# Mutational analysis of a minibinder against an actinomycete DNA methyltransferase

The target was a methylated-DNA--protein-cysteine methyltransferase from Actinomycetes, a protein that repairs DNA by transferring a methyl group from a damaged base to its own cysteine. The site spanned several helices and loops, with a proline-containing hydrophobic patch beside a more polar surface.

Target sequence: MTFSGSISTPVGVLEVHSDGIAIRRVTWPRPGRALAGRGASDAARDPLLAEALEQLGAYFAGERAAFDLPFDLGAQSETTSAVLHALYDTVLQGETVTYGELAERSGTAVPARAIGSIMGANPIPIIVPCHRVVASDGLGGYSGGTPGEGLRTKRWLLEHEGALPPALF

Starting binder sequence: SNFAEDFMRLLRRLTRVNKQINRVKRRIRHLKLEIANGATSEERKREAREEIAALQARLAALEAEKDSLIAQKRQARADHEASQ

A model of the two together, with the target as the first chain:
Amino acid sequence: MTFSGSISTPVGVLEVHSDGIAIRRVTWPRPGRALAGRGASDAARDPLLAEALEQLGAYFAGERAAFDLPFDLGAQSETTSAVLHALYDTVLQGETVTYGELAERSGTAVPARAIGSIMGANPIPIIVPCHRVVASDGLGGYSGGTPGEGLRTKRWLLEHEGALPPALF
Amino acid sequence: SNFAEDFMRLLRRLTRVNKQINRVKRRIRHLKLEIANGATSEERKREAREEIAALQARLAALEAEKDSLIAQKRQARADHEASQ
Repeated sequence: MTFSGSISTPVGVLEVHSDGIAIRRVTWPRPGRALAGRGASDAARDPLLAEALEQLGAYFAGERAAFDLPFDLGAQSETTSAVLHALYDTVLQGETVTYGELAERSGTAVPARAIGSIMGANPIPIIVPCHRVVASDGLGGYSGGTPGEGLRTKRWLLEHEGALPPALF
Repeated sequence: SNFAEDFMRLLRRLTRVNKQINRVKRRIRHLKLEIANGATSEERKREAREEIAALQARLAALEAEKDSLIAQKRQARADHEASQ
């Protein structure tokens, strides 16, 4: 059984998916596709979904520094799973990590250059904080956010978390 | 009235157990890398193998606790639905 809900945020509408045991996905739905009222009604049926929406709301309001939710990355290679769990477990709000450092923290043989594609495969952005993974000389890439808004979303999240100074006028 | 509170307690416990599982798995991976390193002494390799064995036992216990929490969560939902 699956449950879904949505929340309006400063980085767009997020759709959250739960299987009743774990959070499975966070997405930026395509316009006109996933906002048809269904998600709001599912929160009444699944306390985990309701809690996830509440934690996301508190995070965007600046009232929460960490997500405490069970999640399941689904079908991933052992390496991808190890990297994403290392990210969630060891890179806190207000911090960043480089591609190479995250590869090392994972305990796998993954090369730093493969970390970017692993971040793009993250099914649960924000809760599993792939926006905190940066290049040594800049932000690097980001595939989250509404279409065309990836790096803007990444910068917003990092500034919101205090990991980057706010942009000047 | 207490279903939501009990359910959330189980979710928080499950979150903590999952974090412990992943921390143990990560430690095991790093120890295996140390054993594979040609510069590591035979004494250190023996110590690392002993630690892996202990961590594997802890991992099995954590996995059992995770399965128990999932079962308790499913039972709590079923009992709640039966009372509606």

The 84-residue binder laid its first helix along the target from Pro47 and Pro70 to Asp89 and Gly107, while its second helix reached target Ile21 and Asp46. All structures and changes in binding were computed, and none was measured. Each mutant was compared with its parent, the best design up to that point.

## 1. N18L

Binder Asn18, in the first helix, only grazed target Pro70. With leucine in its place, the modelled interface deteriorated sharply, and the parent was kept. The mutant could not be placed reliably on the target, and the faint original contact did not explain so large a loss.

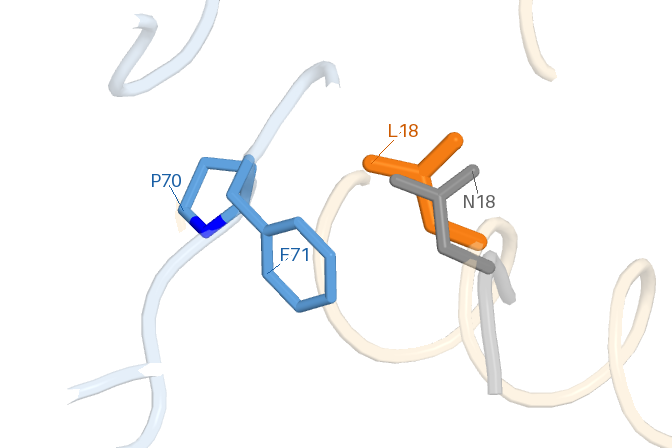
N18L near target Pro70 and Phe71, with the old side chain in gray, the new one in orange and target residues in blue. Each close-up shows one of several predicted models, with close polar atoms joined by dashes; the text goes by what most predictions agree on, which may be fewer bonds.

## 2. R77K

In the binder's second helix, Arg77 formed a salt bridge with target Asp46 and a hydrogen bond to the target Arg45 backbone. Lysine was predicted to be very harmful and was rejected. No dependable binding mode emerged. Because the charge was conserved, the position probably needed arginine's reach and its branched array of hydrogen-bond donors.

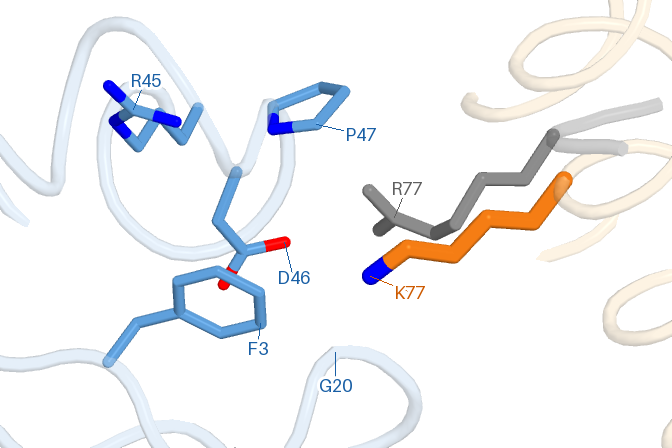
R77K beside target Arg45, Asp46 and Pro47.

## 3. L14M+L33Q+I70Q

Binder Leu14 and Leu33, in the first helix, rested on target Pro70 and Gly107, respectively, and Ile70, in the second, met target Ile21. Replacing them together was expected to reduce affinity, so the parent stood.

Gln33 kept its packing and added a hydrogen bond to the target Gly107 backbone, but Met14 hardly reached Pro70 and Gln70 had no stable partner. Weaker hydrophobic packing may have outweighed the new bond, although no single mutation could be blamed.

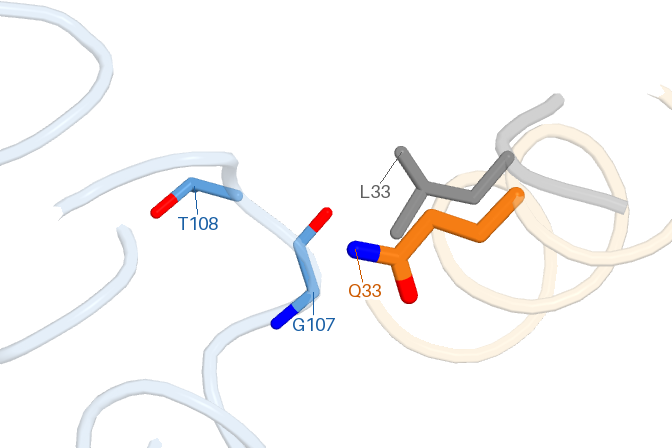
L33Q next to target Gly107 and Thr108.

## 4. R26H

Binder Arg26, in the first helix, lay against target Asp89 and formed a salt bridge with it. Histidine was expected to hurt severely and was discarded. The mutant's position on the target was uncertain. A shorter, mostly neutral ring probably could not reach the polar groups available to arginine.

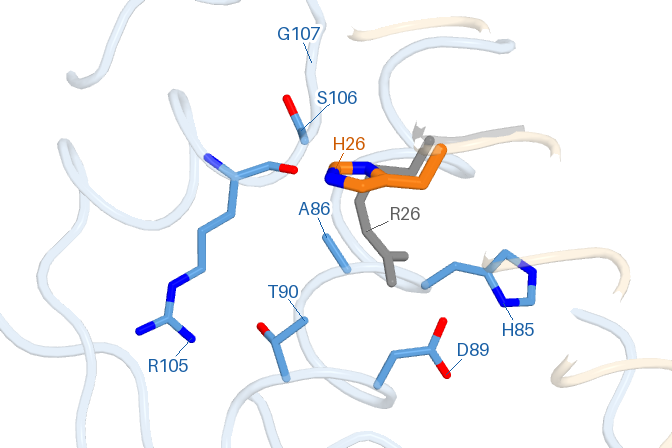
R26H superimposed on the parent's pose, near target His85, Ala86, Asp89 and Arg105.

## 5. R26K+K73Y+R77M

Binder Arg26 and Arg77 paired with target Asp89 and Asp46, while Lys73, in the second helix, hydrogen-bonded to the backbone of target Gly20 and Ile21. The triple mutation was predicted to be strongly harmful and was dropped. It yielded no trustworthy complex. The effects could not be separated, but the result was consistent with the earlier losses at both arginines.

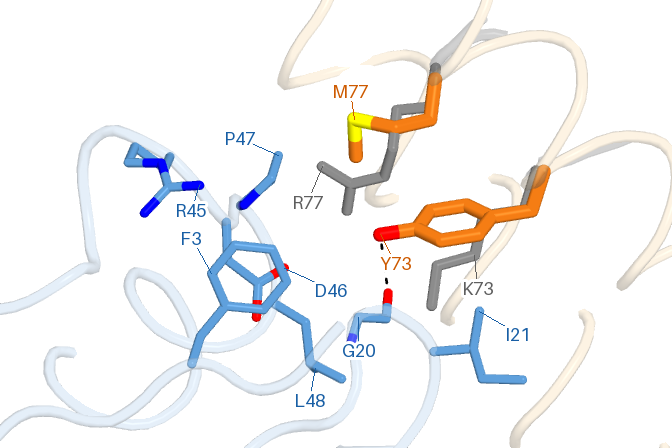
K73Y and R77M near target Gly20, Ile21, Arg45 and Asp46.

## 6. T15D

Binder Thr15, in the first helix, sat against target Asp68 and Leu69. The modelled interface deteriorated with aspartate, and threonine was retained.

Asp15 brought a negative charge close to target Asp68, making repulsion the likely cause. Binder Lys19 lost its salt bridge to that residue, and new bridges from binder Arg12 to target Glu51 and Asp68 apparently did not compensate.

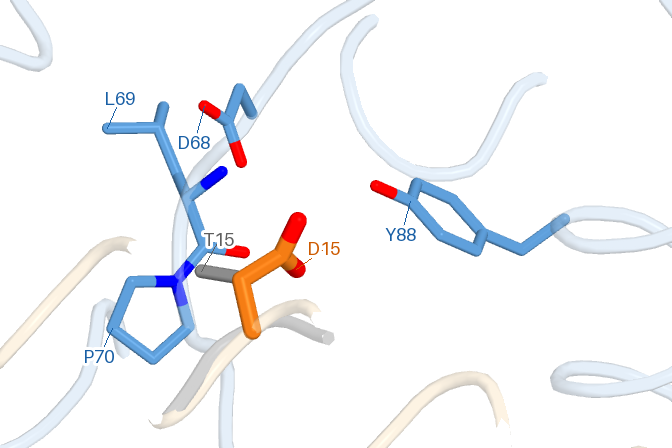
T15D beside target Asp68, Leu69 and Pro70.

## 7. L14W

Binder Leu14, which contacted target Pro70, became tryptophan. This was expected to enhance affinity greatly, and the mutant became the parent.

Trp14 stayed on Pro70, and binder Ala4, Leu11 and Thr15 gained packing against target Pro47, Ile21 and Pro70, respectively. Aromatic rings fit well against proline, and the larger side chain may have seated the helix better on the hydrophobic patch. The gain came despite some lost contacts, including the salt bridge from binder Lys19 to target Asp68.

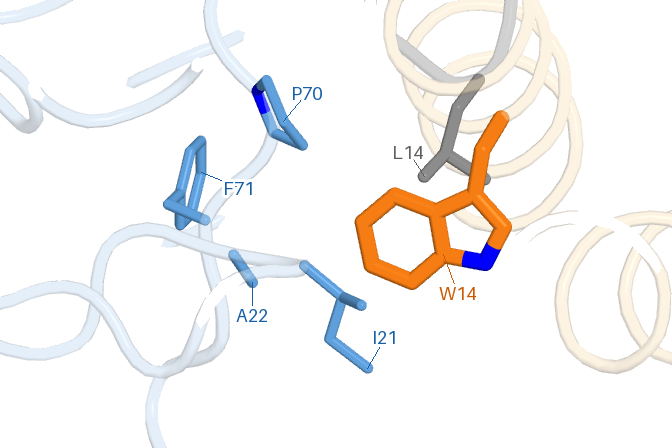
L14W among target Ile21, Ala22, Pro70 and Phe71.

## 8. K73A

In the new parent, binder Lys73 touched target Ile21 and hydrogen-bonded to its backbone. Truncation to alanine was predicted to be helpful and was carried forward.

Ala73 made no lasting contact, but binder Arg77 gained packing against target Phe3. Removing a long, flexible neighbor may have let that arginine settle more favorably.

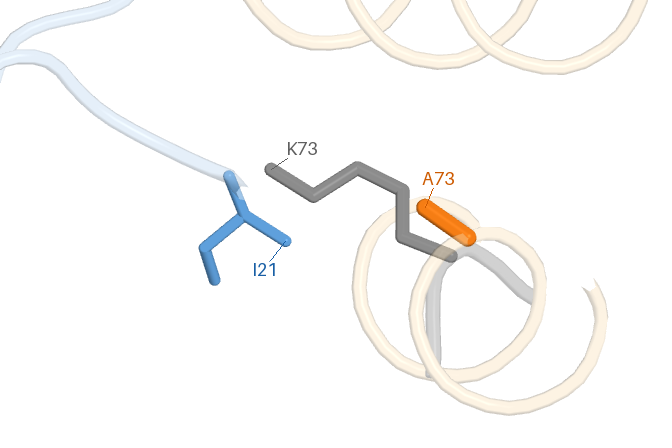
K73A next to target Ile21.

## 9. F7W+R23K+R26F

Along the binder's first helix, Phe7 rested on target Pro47, Arg23 brushed target Asp89, and Arg26 contacted target Ala86 while pairing with Asp89. These mutations were expected to reduce affinity substantially, and none was kept. The binding mode was unresolved. Loss of Arg26 was a plausible cause, given R26H, but the other mutations could have contributed.

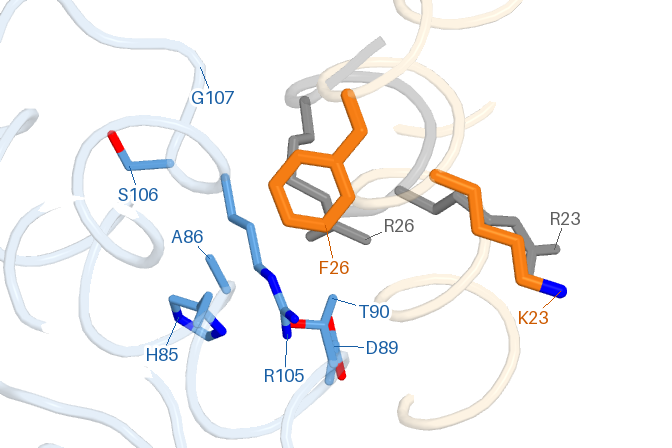
R26F and R23K near target His85, Ala86, Asp89 and Thr90.

## 10. L11Y+K19H+E81Q

In the first helix, binder Leu11 nestled among target Ile21, Leu48 and Pro70, and Lys19 lay on target Tyr88. Glu81, in the second, skimmed target Met1. The modelled interface deteriorated greatly when all three were mutated, leaving the parent in place.

No reliable arrangement was found. A bulky, hydroxyl-bearing tyrosine may have fitted poorly into leucine's hydrophobic surroundings, but it was not tested alone.

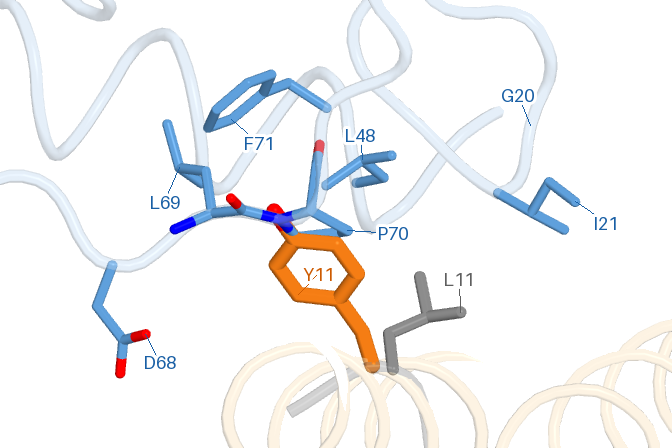
L11Y overlaid on the parent's pose, among target Ile21, Leu48 and Pro70.

## 11. N37D

Binder Asn37, in the loop between the helices, had no persistent target contact. Aspartate was predicted to be harmless but offered no gain and was not adopted. Asp37 also found no partner, so its charge was probably too remote to matter.

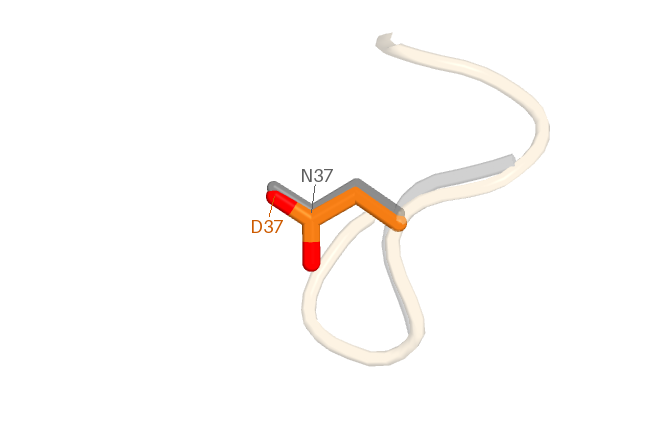
N37D, with no target residue close enough to be drawn.

## 12. K19R

Binder Lys19, lying against target Tyr88, became arginine. Predicted affinity was essentially unchanged, and the parent remained. Arg19 packed on the same tyrosine, suggesting that either long, basic side chain could serve.

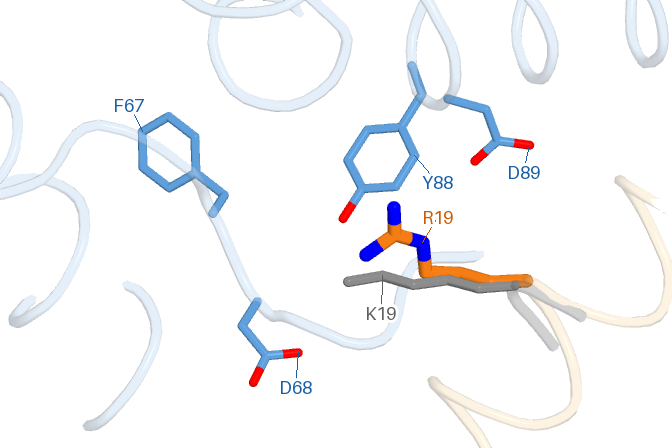
K19R near target Asp68 and Tyr88.

## 13. W14L+N18L+K19R

In the parent, binder Trp14 covered target Ile21, Ala22 and Pro70, Asn18 lightly touched target His85, and Lys19 rested on target Tyr88. With all three replaced, the modelled interface improved, and this mutant became the parent.

Leu18 now packed against Pro70, while Leu14 made only marginal contact and Arg19 added a hydrogen bond to Tyr88. Coverage of the proline thus appeared to shift one turn along the binder helix. No mutation could be credited alone. Earlier, N18L had been predicted to hurt and Trp14 to help, so the value of these residues evidently depended on the surrounding sequence.

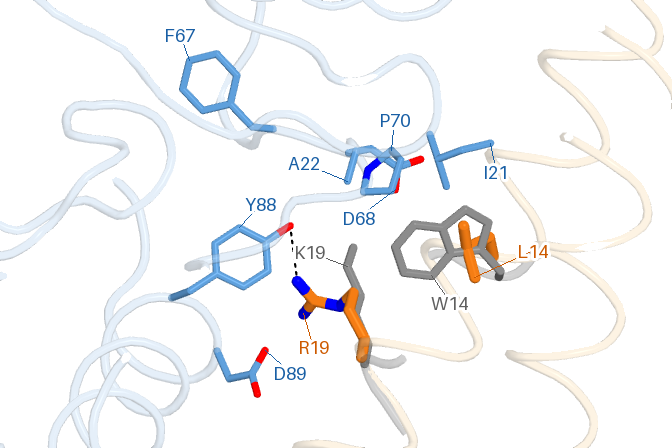
W14L and K19R with target Ile21, Ala22, Asp68, Pro70 and Tyr88.

## 14. A4S

Binder Ala4, near the start of the first helix, touched target Pro47. Serine was expected neither to help nor to hurt, and alanine stayed. Ser4 preserved the contact, probably because it was similarly small.

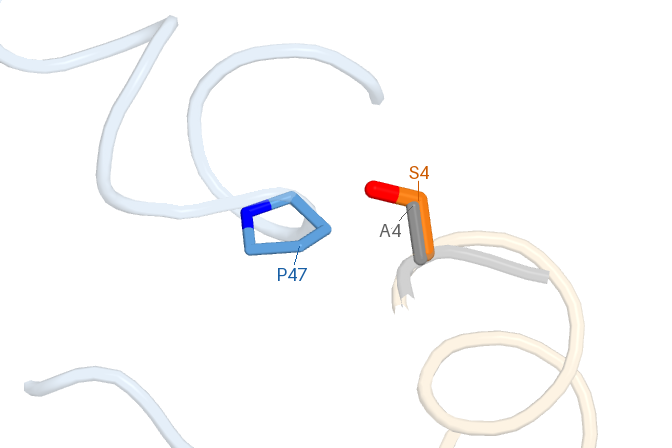
A4S beside target Pro47.

## 15. F7Y

Binder Phe7 lay against target Pro47. Adding a hydroxyl left the modelled interface about as good as before, and the mutation was not retained.

Tyr7 kept the proline contact and hydrogen-bonded to the target Gly20 backbone, while binder Arg77 lost its own bond to Gly20. This exchange, along with other contact shifts, may have left no net benefit.

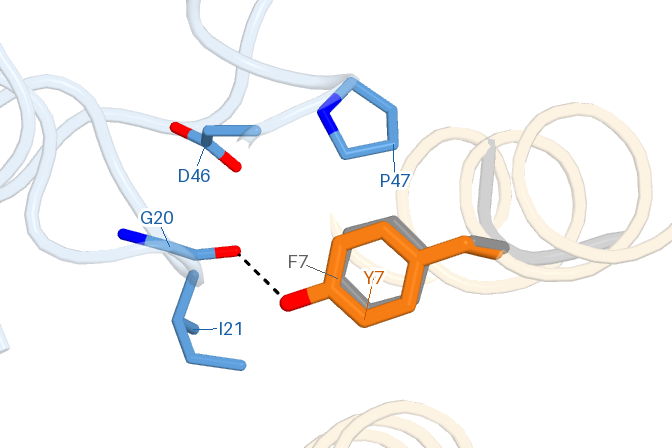
F7Y near target Gly20, Ile21, Asp46 and Pro47.

## 16. R74N

Binder Arg74, in the second helix, leaned on target Ile21. Asparagine was predicted to be harmless, though it did not displace the parent. The shorter Asn74 scarcely reached Ile21, which suggested that this packing contributed little.

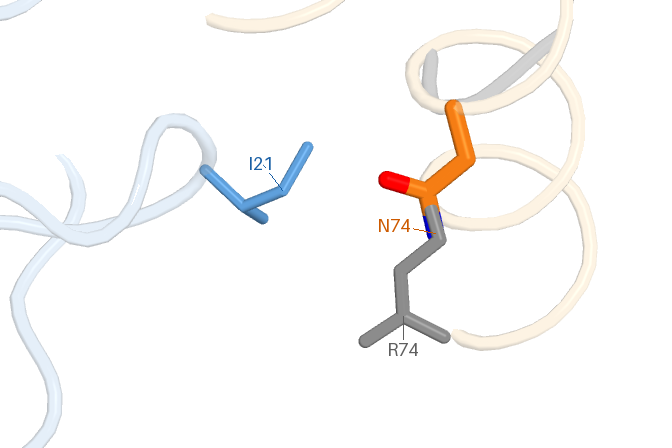
R74N next to target Ile21.

## 17. R19K

Binder Arg19 both packed against and hydrogen-bonded to target Tyr88. Reverting to lysine had little effect on expected affinity, and arginine was kept.

Lys19 retained the packing and traded the hydrogen bond for a salt bridge with target Asp68. The gain in mutant 13 therefore probably arose from positions 14 and 18 together. The present mutant also differed from mutant 1 only by K73A, implying that Ala73 made Leu18 acceptable, although the contacts did not show how.

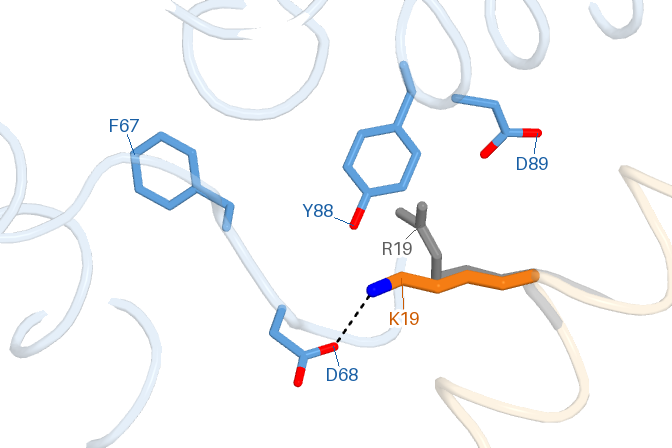
R19K near target Phe67, Asp68, Tyr88 and Asp89.

## 18. H30F

Binder His30, in the first helix, contacted target Arg105 and Gly107 and hydrogen-bonded to the Arg105 backbone. Phenylalanine was predicted to be neutral and was not taken forward.

Phe30 preserved the packing, while binder Arg26 took over the backbone hydrogen bond and gave up its salt bridge with target Asp89. Arg26 thus seemed able to switch polar partners at little cost.

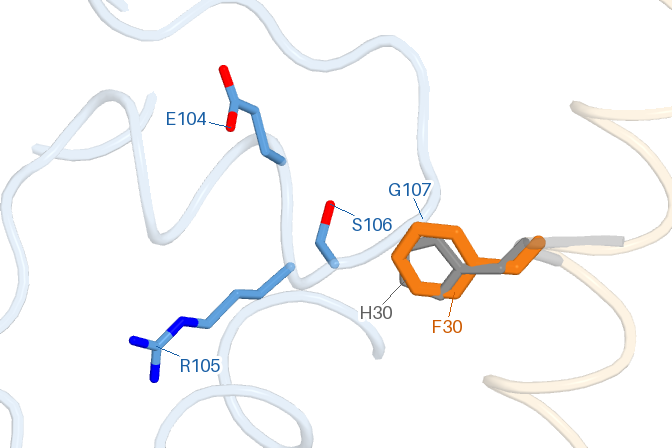
H30F beside target Glu104, Arg105, Ser106 and Gly107.

## Final design and target preferences

The best design was mutant 13, which differed from the starting binder by N18L+K19R+K73A. Its interface was modelled with confidence, and its predicted binding was far better than at the start.

Final binder sequence: SNFAEDFMRLLRRLTRVLRQINRVKRRIRHLKLEIANGATSEERKREAREEIAALQARLAALEAEKDSLIAQARQARADHEASQ

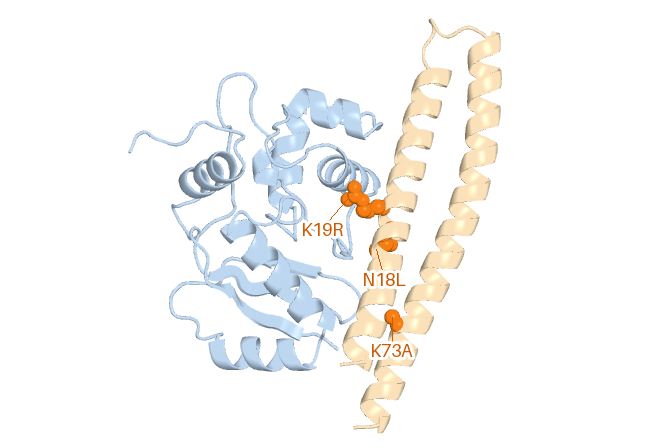
The final complex, with the target in pale blue, the binder in pale orange and side chains that differ from the start as orange spheres.

The predictions favored a hydrophobic face on the first helix, with binder Phe3, Ala4, Phe7, Met8 and Leu11 over target Pro47 and Leu48. Target Pro70 was best covered by tryptophan at binder position 14, or by leucine at 18 when accompanied by Leu14 and Ala73. Arginine was preferred at binder positions 26 and 77, where it could reach target Asp89 and Asp46 or nearby backbone groups. Position 19 accepted lysine or arginine against target Tyr88, position 30 accepted histidine or phenylalanine, and position 73 fared better with alanine than lysine.

The predictions disfavored replacing Arg26 or Arg77, even with lysine at 77, and placing an acidic residue at binder position 15 beside target Asp68. Less certainly, because the evidence came from combined mutations, they argued against tyrosine at 11 and against replacing several hydrophobic contacts at once. A new hydrogen bond or salt bridge did not by itself ensure better predicted binding.